Side-chain edits in a minibinder against a GIY-YIG domain-containing protein

The target, a GIY-YIG domain-containing protein or one domain of it: MEQRWFVYLLECLDGSYYAGVTTDVDKRMNAHAEGKGSKYVYSKGFKKLIAAIPCKNKSEACKAEYKIKQLSKKEKLEWFNNRNV

The starting 67-residue minibinder: MEKIVLIKRKKRGNVSVFIFRQGKNTYQLSYDPKYKVHWILLYKSDGGLLVIYDEDIIRELFSLAMQ

Predicted structure:
């Protein structure tokens, strides 16, 4: 059975947003909460998970992540809001 | 409206995990008391996943988890 990929958005303690991909949203947030997720989130502090959206496969999740990382903070949130699941 | 019922507790490292059922849907509350951070996922019966940040739902889930 093919593993489901997600693209997600979280907020850091300084108000900045971080986008990433994962096959297990809960496990990834656990890693971020313990300071083991990414250097960016570790340095800023994990505040809250904003959204997670399923993708068809890893390639689509990574393409979404790449596009989202180039967006402004406001545009990142709008990207996720426009993808009702 | 069907009520939310705690069905399982577990730990993953420092994170406490609580599993709840509401009809055919499953809520999962995860909480790290050391860093005071939580996240809540709703697994819908159709395979959908929603992130929950509604304060009333959060408060209810924590209340159920602490009993």
């Amino acid at each position: 059975m093919e593993q489901r990929w997600f693209v997600y958005l979280l907020e850091c303690l300084d108000g900045s947003y971080y986008a990433g991909v994962t096959t297990d949203v809960d496990k990834r947030m656990n890693a971020h909460a313990e300071g083991k997720g990414s250097k960016y989130v570790y340095s800023k502090g994990f505040k809250k998970l904003i959204a997670a959206i399923p993708c068809k496969n890893k390639s689509e999740a990574c393409k979404a992540e790449y596009k989202i990382k180039q967006l402004s903070k406001k545009e990142k949130l709008e990207w996720f809001n426009n993808r009702n699941v | 409206m069907e009520k939310i019922v705690l069905i399982k507790r577990k730990k993953r490292g420092n994170v406490s995990v609580f599993i709840f059922r509401q009809g055919k849907n499953t809520y999962q509350l995860s909480y790290d008391p050391k860093y005071k951070v939580h996240w809540i996922l709703l697994y819908k019966s159709d395979g959908g996943l929603l992130v929950i940040y509604d304060e009333d739902i959060i408060r209810e889930l924590f209340s159920l988890a602490m009993q």

The site includes a target helix carrying Val25, Asp26, Met29, Asn30, Ala33 and Glu34, the loop residue Phe46, and a strand from Lys47 to Ala52. Target Asp26 forms a salt bridge with binder Arg12 and hydrogen bonds with binder Gln28, Ser30 and Trp39. The binder's Val15, Val37, Trp39, Leu41, Leu49 and Val51 supply the packing.

All structures and binding effects here are computed predictions, with no experimental measurement behind them. Each step is compared with the parent sequence, the best design so far, and its edits are carried forward only if it improves on that parent.

1. The predicted affinity with serine 30 to lysine trails that of the parent sequence. Serine hydrogen-bonds to target Asp26, whereas the variant cannot be placed reliably. Lysine offers a complementary charge but may be too long for this spot.

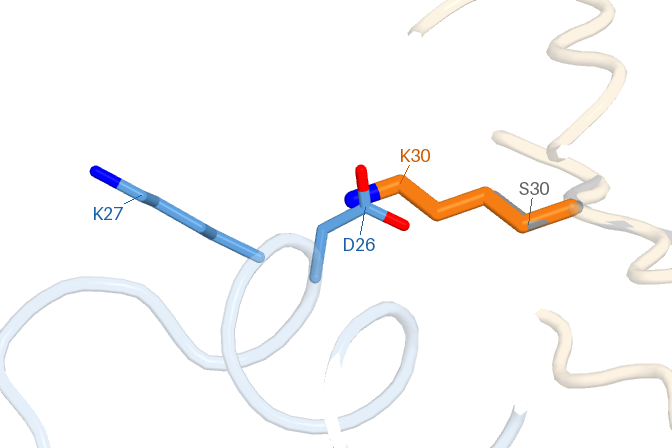
Serine 30 to lysine, laid onto the parent's pose, with the old side chain gray, the new one orange and target Asp26 and Lys27 blue. These views use one predicted model apiece and draw its polar contacts as dashes; a bond that most other predictions lack is treated as absent in the text.

2. Asparagine 14 to tyrosine with tryptophan 39 to tyrosine: a worse predicted binder. Binder Asn14 only grazes target Glu34, while Trp39 bonds to target Asp26 and lies against Met29, Asn30, Ala33 and Phe46. No dependable pose emerges, and this step cannot separate the two edits.

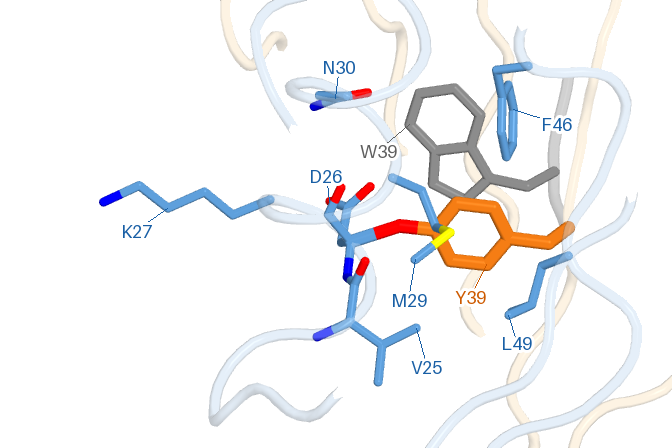
Tryptophan 39 to tyrosine, with target Asp26, Met29, Asn30 and Phe46.

3. For tyrosine 53 to asparagine, predicted affinity goes sharply up. The tyrosine hardly reaches target Ile50, but asparagine rests against target Lys48 and hydrogen-bonds to the backbone of Leu49 and Ile50. A short amide seems well matched to this strand's backbone. The edit is kept.

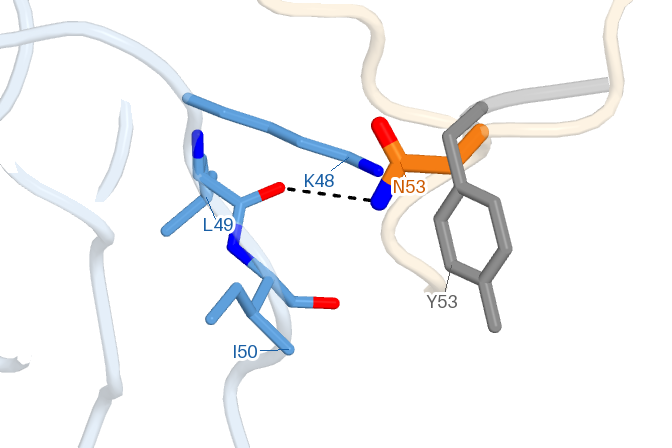
Tyrosine 53 to asparagine, with target Lys48, Leu49 and Ile50.

4. The binder is changed by valine 37 to tyrosine, and a large impairment of modelled binding follows. The ring keeps valine's contacts with target Phe46 and Lys47 and adds Ala33, but binder Asn53 loses its hold on target Lys48 and Leu49. The bulk may lever the binder off the strand.

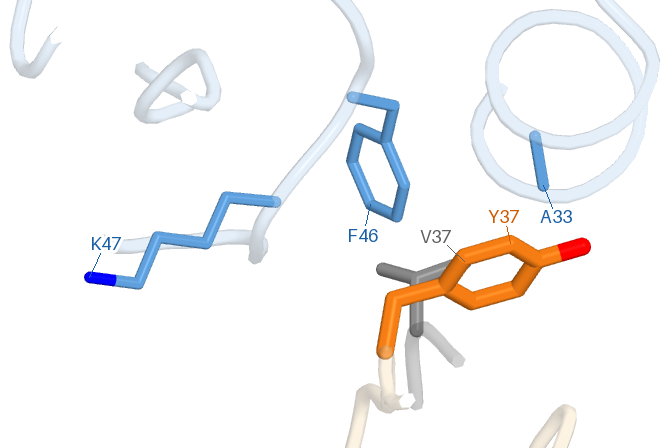
Valine 37 to tyrosine, with target Ala33, Phe46 and Lys47.

5. With arginine 12 to leucine, the binder is expected to bind far less avidly. Leucine cannot replace the salt bridge to target Asp26, and the pose becomes uncertain, suggesting that this charge pair helps anchor the binder.

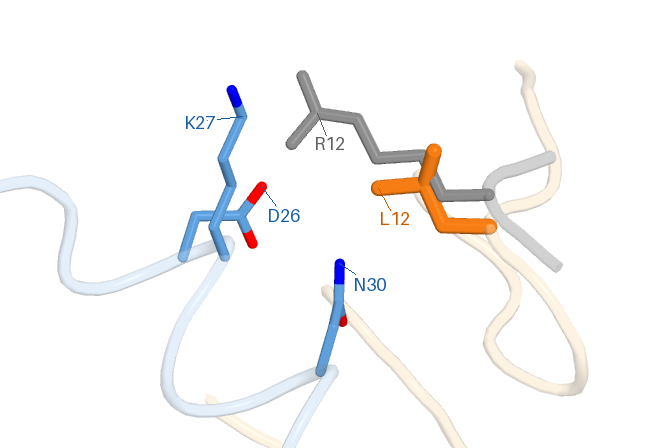
Arginine 12 to leucine, with target Asp26, Lys27 and Asn30.

6. The computed affinity with leucine 41 to phenylalanine and leucine 50 to arginine falls far below the parent's. Phenylalanine keeps target Val25 and Asp26 and adds Leu49. Arginine lies against target Val85 and bonds to its backbone, where leucine only brushed it. Binder Leu49 loses target Phe6, however, a possible cost that cannot be assigned to either edit.

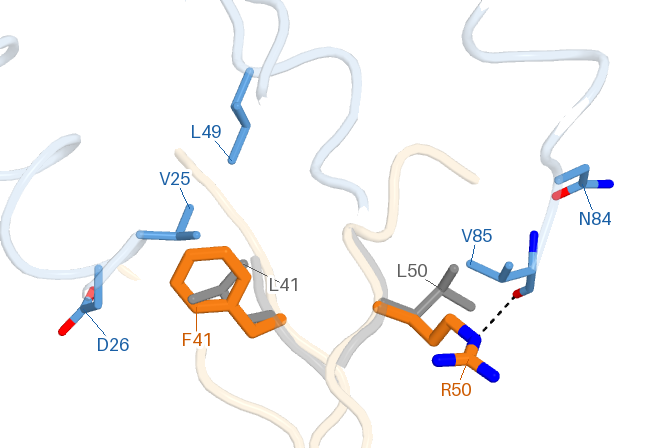
Leucine 41 to phenylalanine and leucine 50 to arginine, with target Val25, Asp26, Leu49 and Val85.

7. Valine 51 to asparagine: a much worse predicted binder. Valine sits against target Leu49, Ala51 and Ala52, and the variant has no trustworthy pose. This nonpolar patch probably cannot repay an amide for the water it must shed.

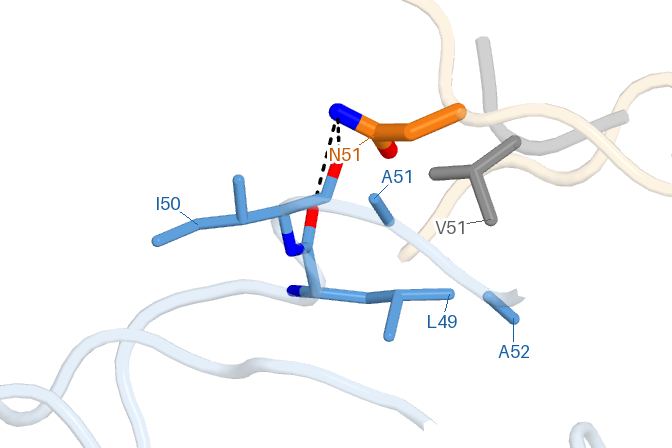
Valine 51 to asparagine, with target Leu49 through Ala52.

8. For leucine 41 to valine, predicted affinity goes sharply down. Leucine contacts target Val25 and Asp26, while the variant's placement is unresolved. Valine is also nonpolar but shorter, so reach appears to matter.

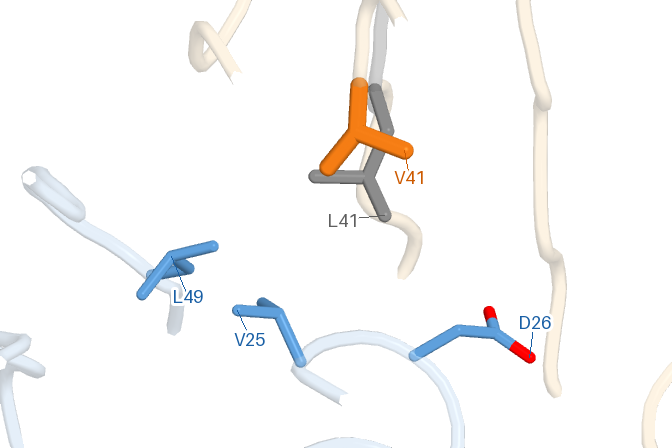
Leucine 41 to valine, with target Val25, Asp26 and Leu49.

9. The edits are valine 15 to tyrosine and asparagine 53 to glutamate, and modelled binding is greatly impaired. Tyrosine adds target Asp26 to valine's contact with Asn30, but glutamate forfeits the backbone bonds to target Leu49 and Ile50. Binder Trp39 also loses target Ala33 and Phe46. These losses plausibly outweigh new polar contacts elsewhere, though neither edit is isolated.

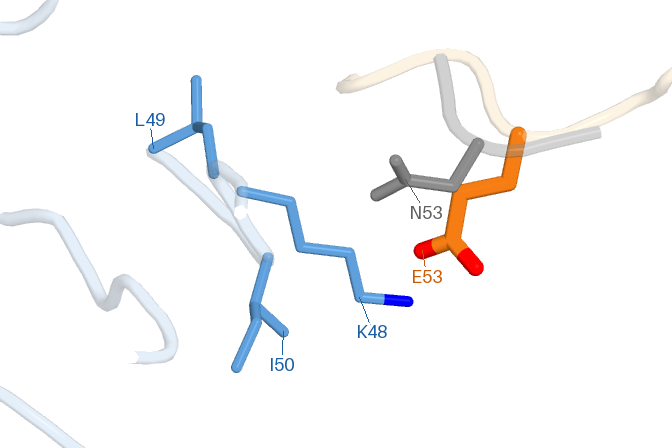
Asparagine 53 to glutamate, with target Lys48, Leu49 and Ile50.

10. With valine 15 to serine and tyrosine 35 to lysine, the binder is expected to bind more avidly. Serine turns a packing contact with target Asn30 into a hydrogen bond, and lysine bonds to the backbone of target Ala33, which tyrosine only skimmed. Binder Arg12 now also meets target Asn30. Either edit could be responsible, and both are kept.

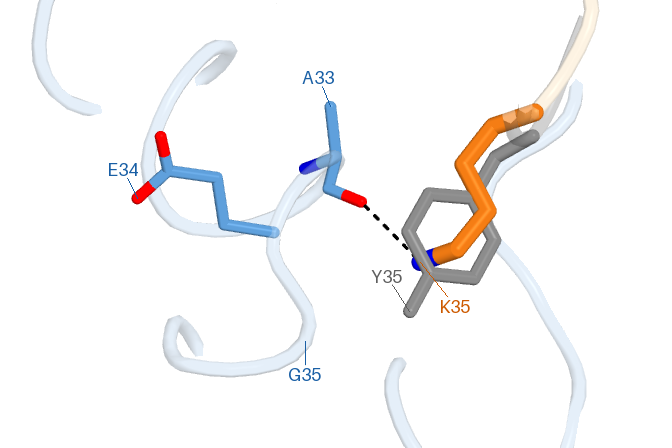
Tyrosine 35 to lysine, with target Ala33, Glu34 and Gly35.

11. The predicted affinity with tryptophan 39 to tyrosine roughly equals the parent's. Tyrosine retains target Asp26, Met29 and Phe46, trading other packing for backbone bonds to Asp26 and Asn30, while binder Ser15 and Ser30 lose their hydrogen bonds. Gains and losses seem to cancel, and tryptophan stays. This casts suspicion on binder Tyr14 in step 2, although that parent differed.

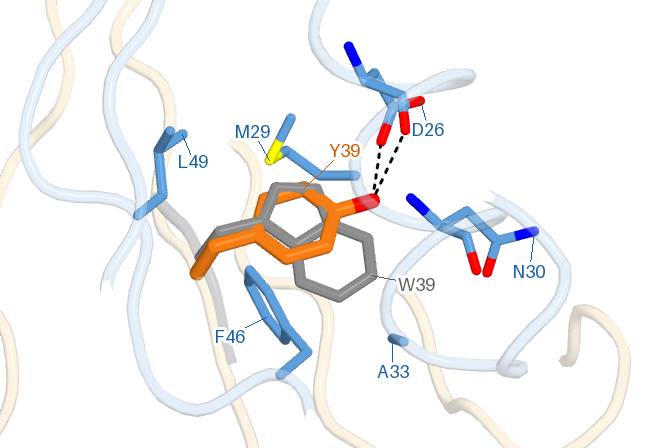
Tryptophan 39 to tyrosine, with target Asp26, Met29, Asn30, Ala33, Phe46 and Leu49.

12. Serine 30 to arginine with lysine 35 to valine: a worse predicted binder. The pose shifts, with arginine pairing with target Glu34 in place of serine's bond to Asp26. Valine meets target Lys47 in place of lysine's bond to Ala33. Binder Arg12 also leaves target Asp26 for Glu34, apparently a poor exchange, though either edit may drive it.

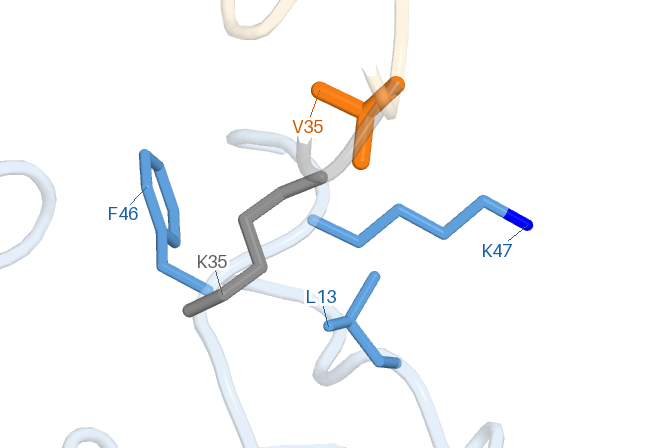
Lysine 35 to valine, with the old binder laid onto the new pose beside target Leu13, Phe46 and Lys47.

13. For tryptophan 39 to leucine with leucine 49 to valine, computed affinity drops steeply. In the parent, tryptophan spans the target's helix, Phe46 and Leu49, and binder Leu49 touches target Phe6 and Val25. The variant finds no convincing pose, perhaps because both replacements fill less space.

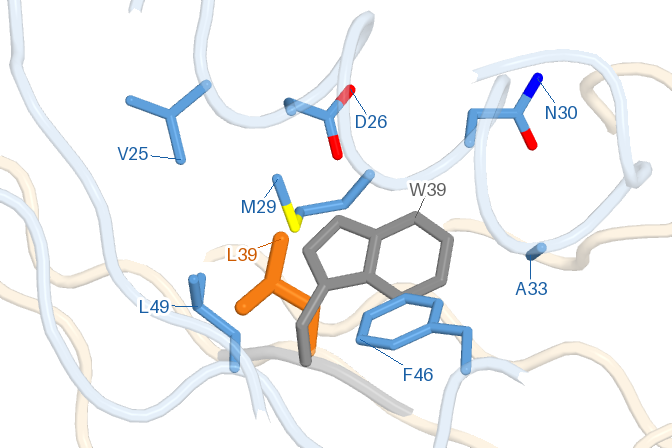
Tryptophan 39 to leucine, laid onto the parent's pose, with target Asp26, Met29 and Phe46.

14. The binder is changed by tryptophan 39 to lysine, and predicted binding suffers severely. The complex can no longer be modelled with confidence. Lysine could in principle pair with target Asp26, but lacks the flat ring that tryptophan and tyrosine offer target Met29 and Phe46, which is probably what matters.

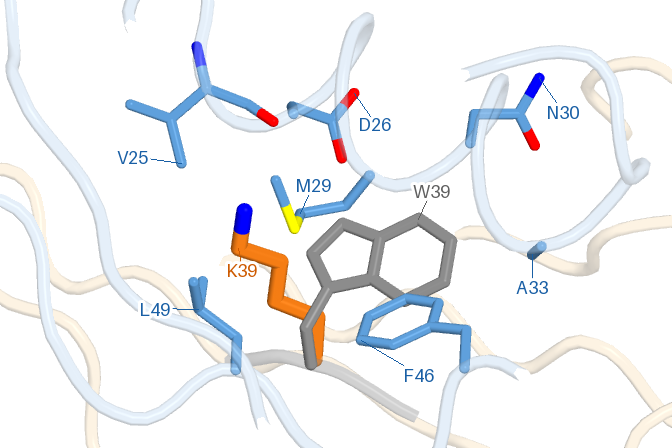
Tryptophan 39 to lysine, laid onto the parent's pose, with target Asp26, Met29 and Phe46.

15. With arginine 12 to glutamine and leucine 41 to phenylalanine, the binder is expected to bind less avidly. Glutamine gives up the salt bridge, scarcely touching target Asp26 and Asn30. As in step 6, phenylalanine reaches target Leu49 while binder Leu49 loses target Phe6. Both edits may contribute.

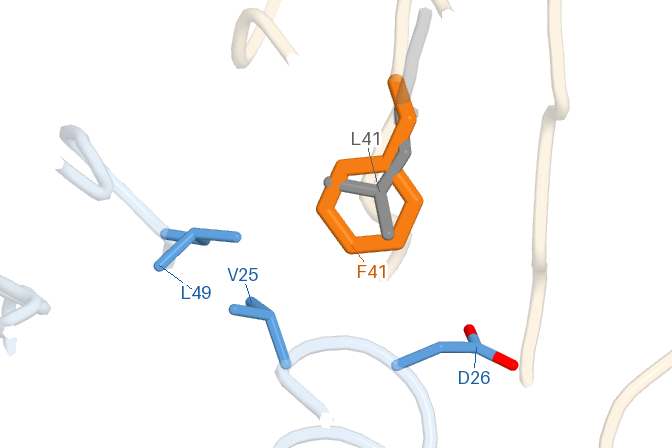
Leucine 41 to phenylalanine, with target Val25, Asp26 and Leu49.

16. The modelled affinity with glutamine 28 to isoleucine trails the parent's. Isoleucine cannot make glutamine's hydrogen bond to target Asp26, and binder Asn53 slips off target Lys48. New bonds elsewhere, to target Glu34 and Val85, apparently fail to compensate.

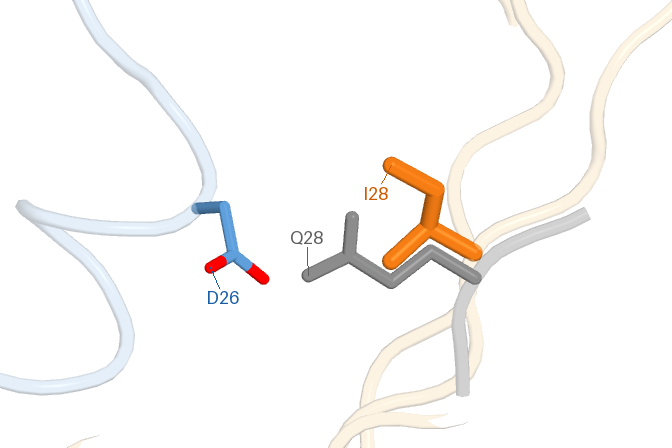
Glutamine 28 to isoleucine, with target Asp26.

17. Aspartate 32 to tryptophan: essentially no change in predicted binding. Aspartate makes only glancing contact with target Ala33, whereas tryptophan lies across Ala33 and Glu34. Extra packing here seems to add little, and aspartate stays.

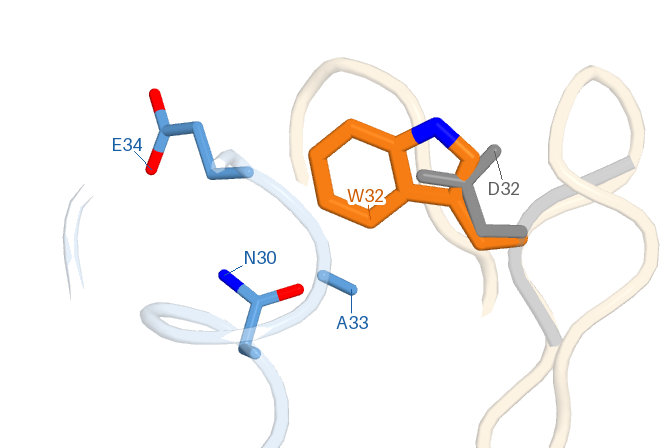
Aspartate 32 to tryptophan, with target Asn30, Ala33 and Glu34.

18. For glycine 13 to lysine, predicted affinity goes up. Glycine only grazes target Glu34, and the new lysine sits near target Lys36, a like charge that would ordinarily repel it. The contacts do not explain the gain. The edit is kept.

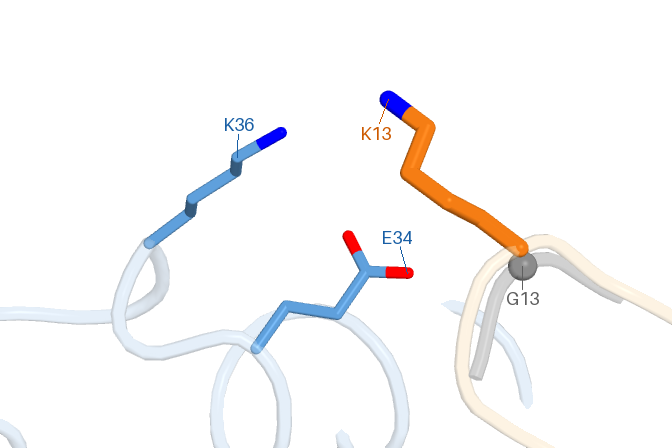
Glycine 13 to lysine, with target Glu34 and Lys36.

19. The edit is leucine 50 to methionine, with no appreciable effect on computed binding. Leucine rests on target Val85, which methionine hardly touches, so this contact probably contributes little. Leucine stays.

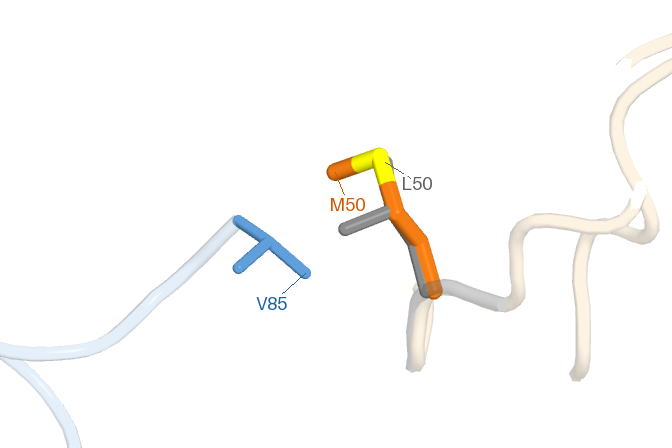
Leucine 50 to methionine, with target Val85.

The best design comes from step 18 and carries glycine 13 to lysine, valine 15 to serine, tyrosine 35 to lysine and tyrosine 53 to asparagine. Its interface is confidently modelled, and it is predicted to bind far better than the start.

Its sequence: MEKIVLIKRKKRKNSSVFIFRQGKNTYQLSYDPKKKVHWILLYKSDGGLLVINDEDIIRELFSLAMQ

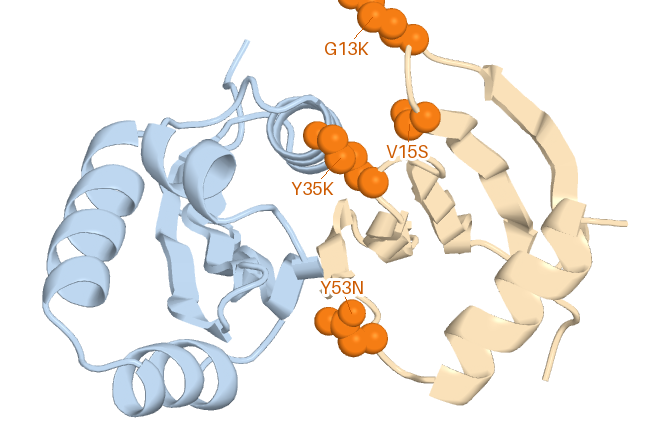
The final complex, with the target pale blue, the binder pale orange and side chains that differ from the start as orange spheres.

The predictions favor a binder that surrounds target Asp26 with a positive charge at position 12 and hydrogen-bond donors at 28, 30 and 39. Binder position 39 also calls for an aromatic ring, with tryptophan and tyrosine about equal. For nonpolar packing, the favored binder residues are valine at 37 and 51 and leucine at 41 and, less certainly, 49. Asparagine at 53, bonding to the target strand's backbone, gives the largest predicted gain. Binder Ser15 and Lys35 help when introduced together, and Lys13 helps for reasons that remain unclear.

The predictions disfavor nonpolar replacements at binder positions 12 and 28, long basic side chains at 30, a bulky ring at 37, loss of the ring at 39, a shorter side chain at 41 and a polar one at 51. Added contacts seem a poor bargain when they loosen the binder's hold on target Asp26 or on the target strand.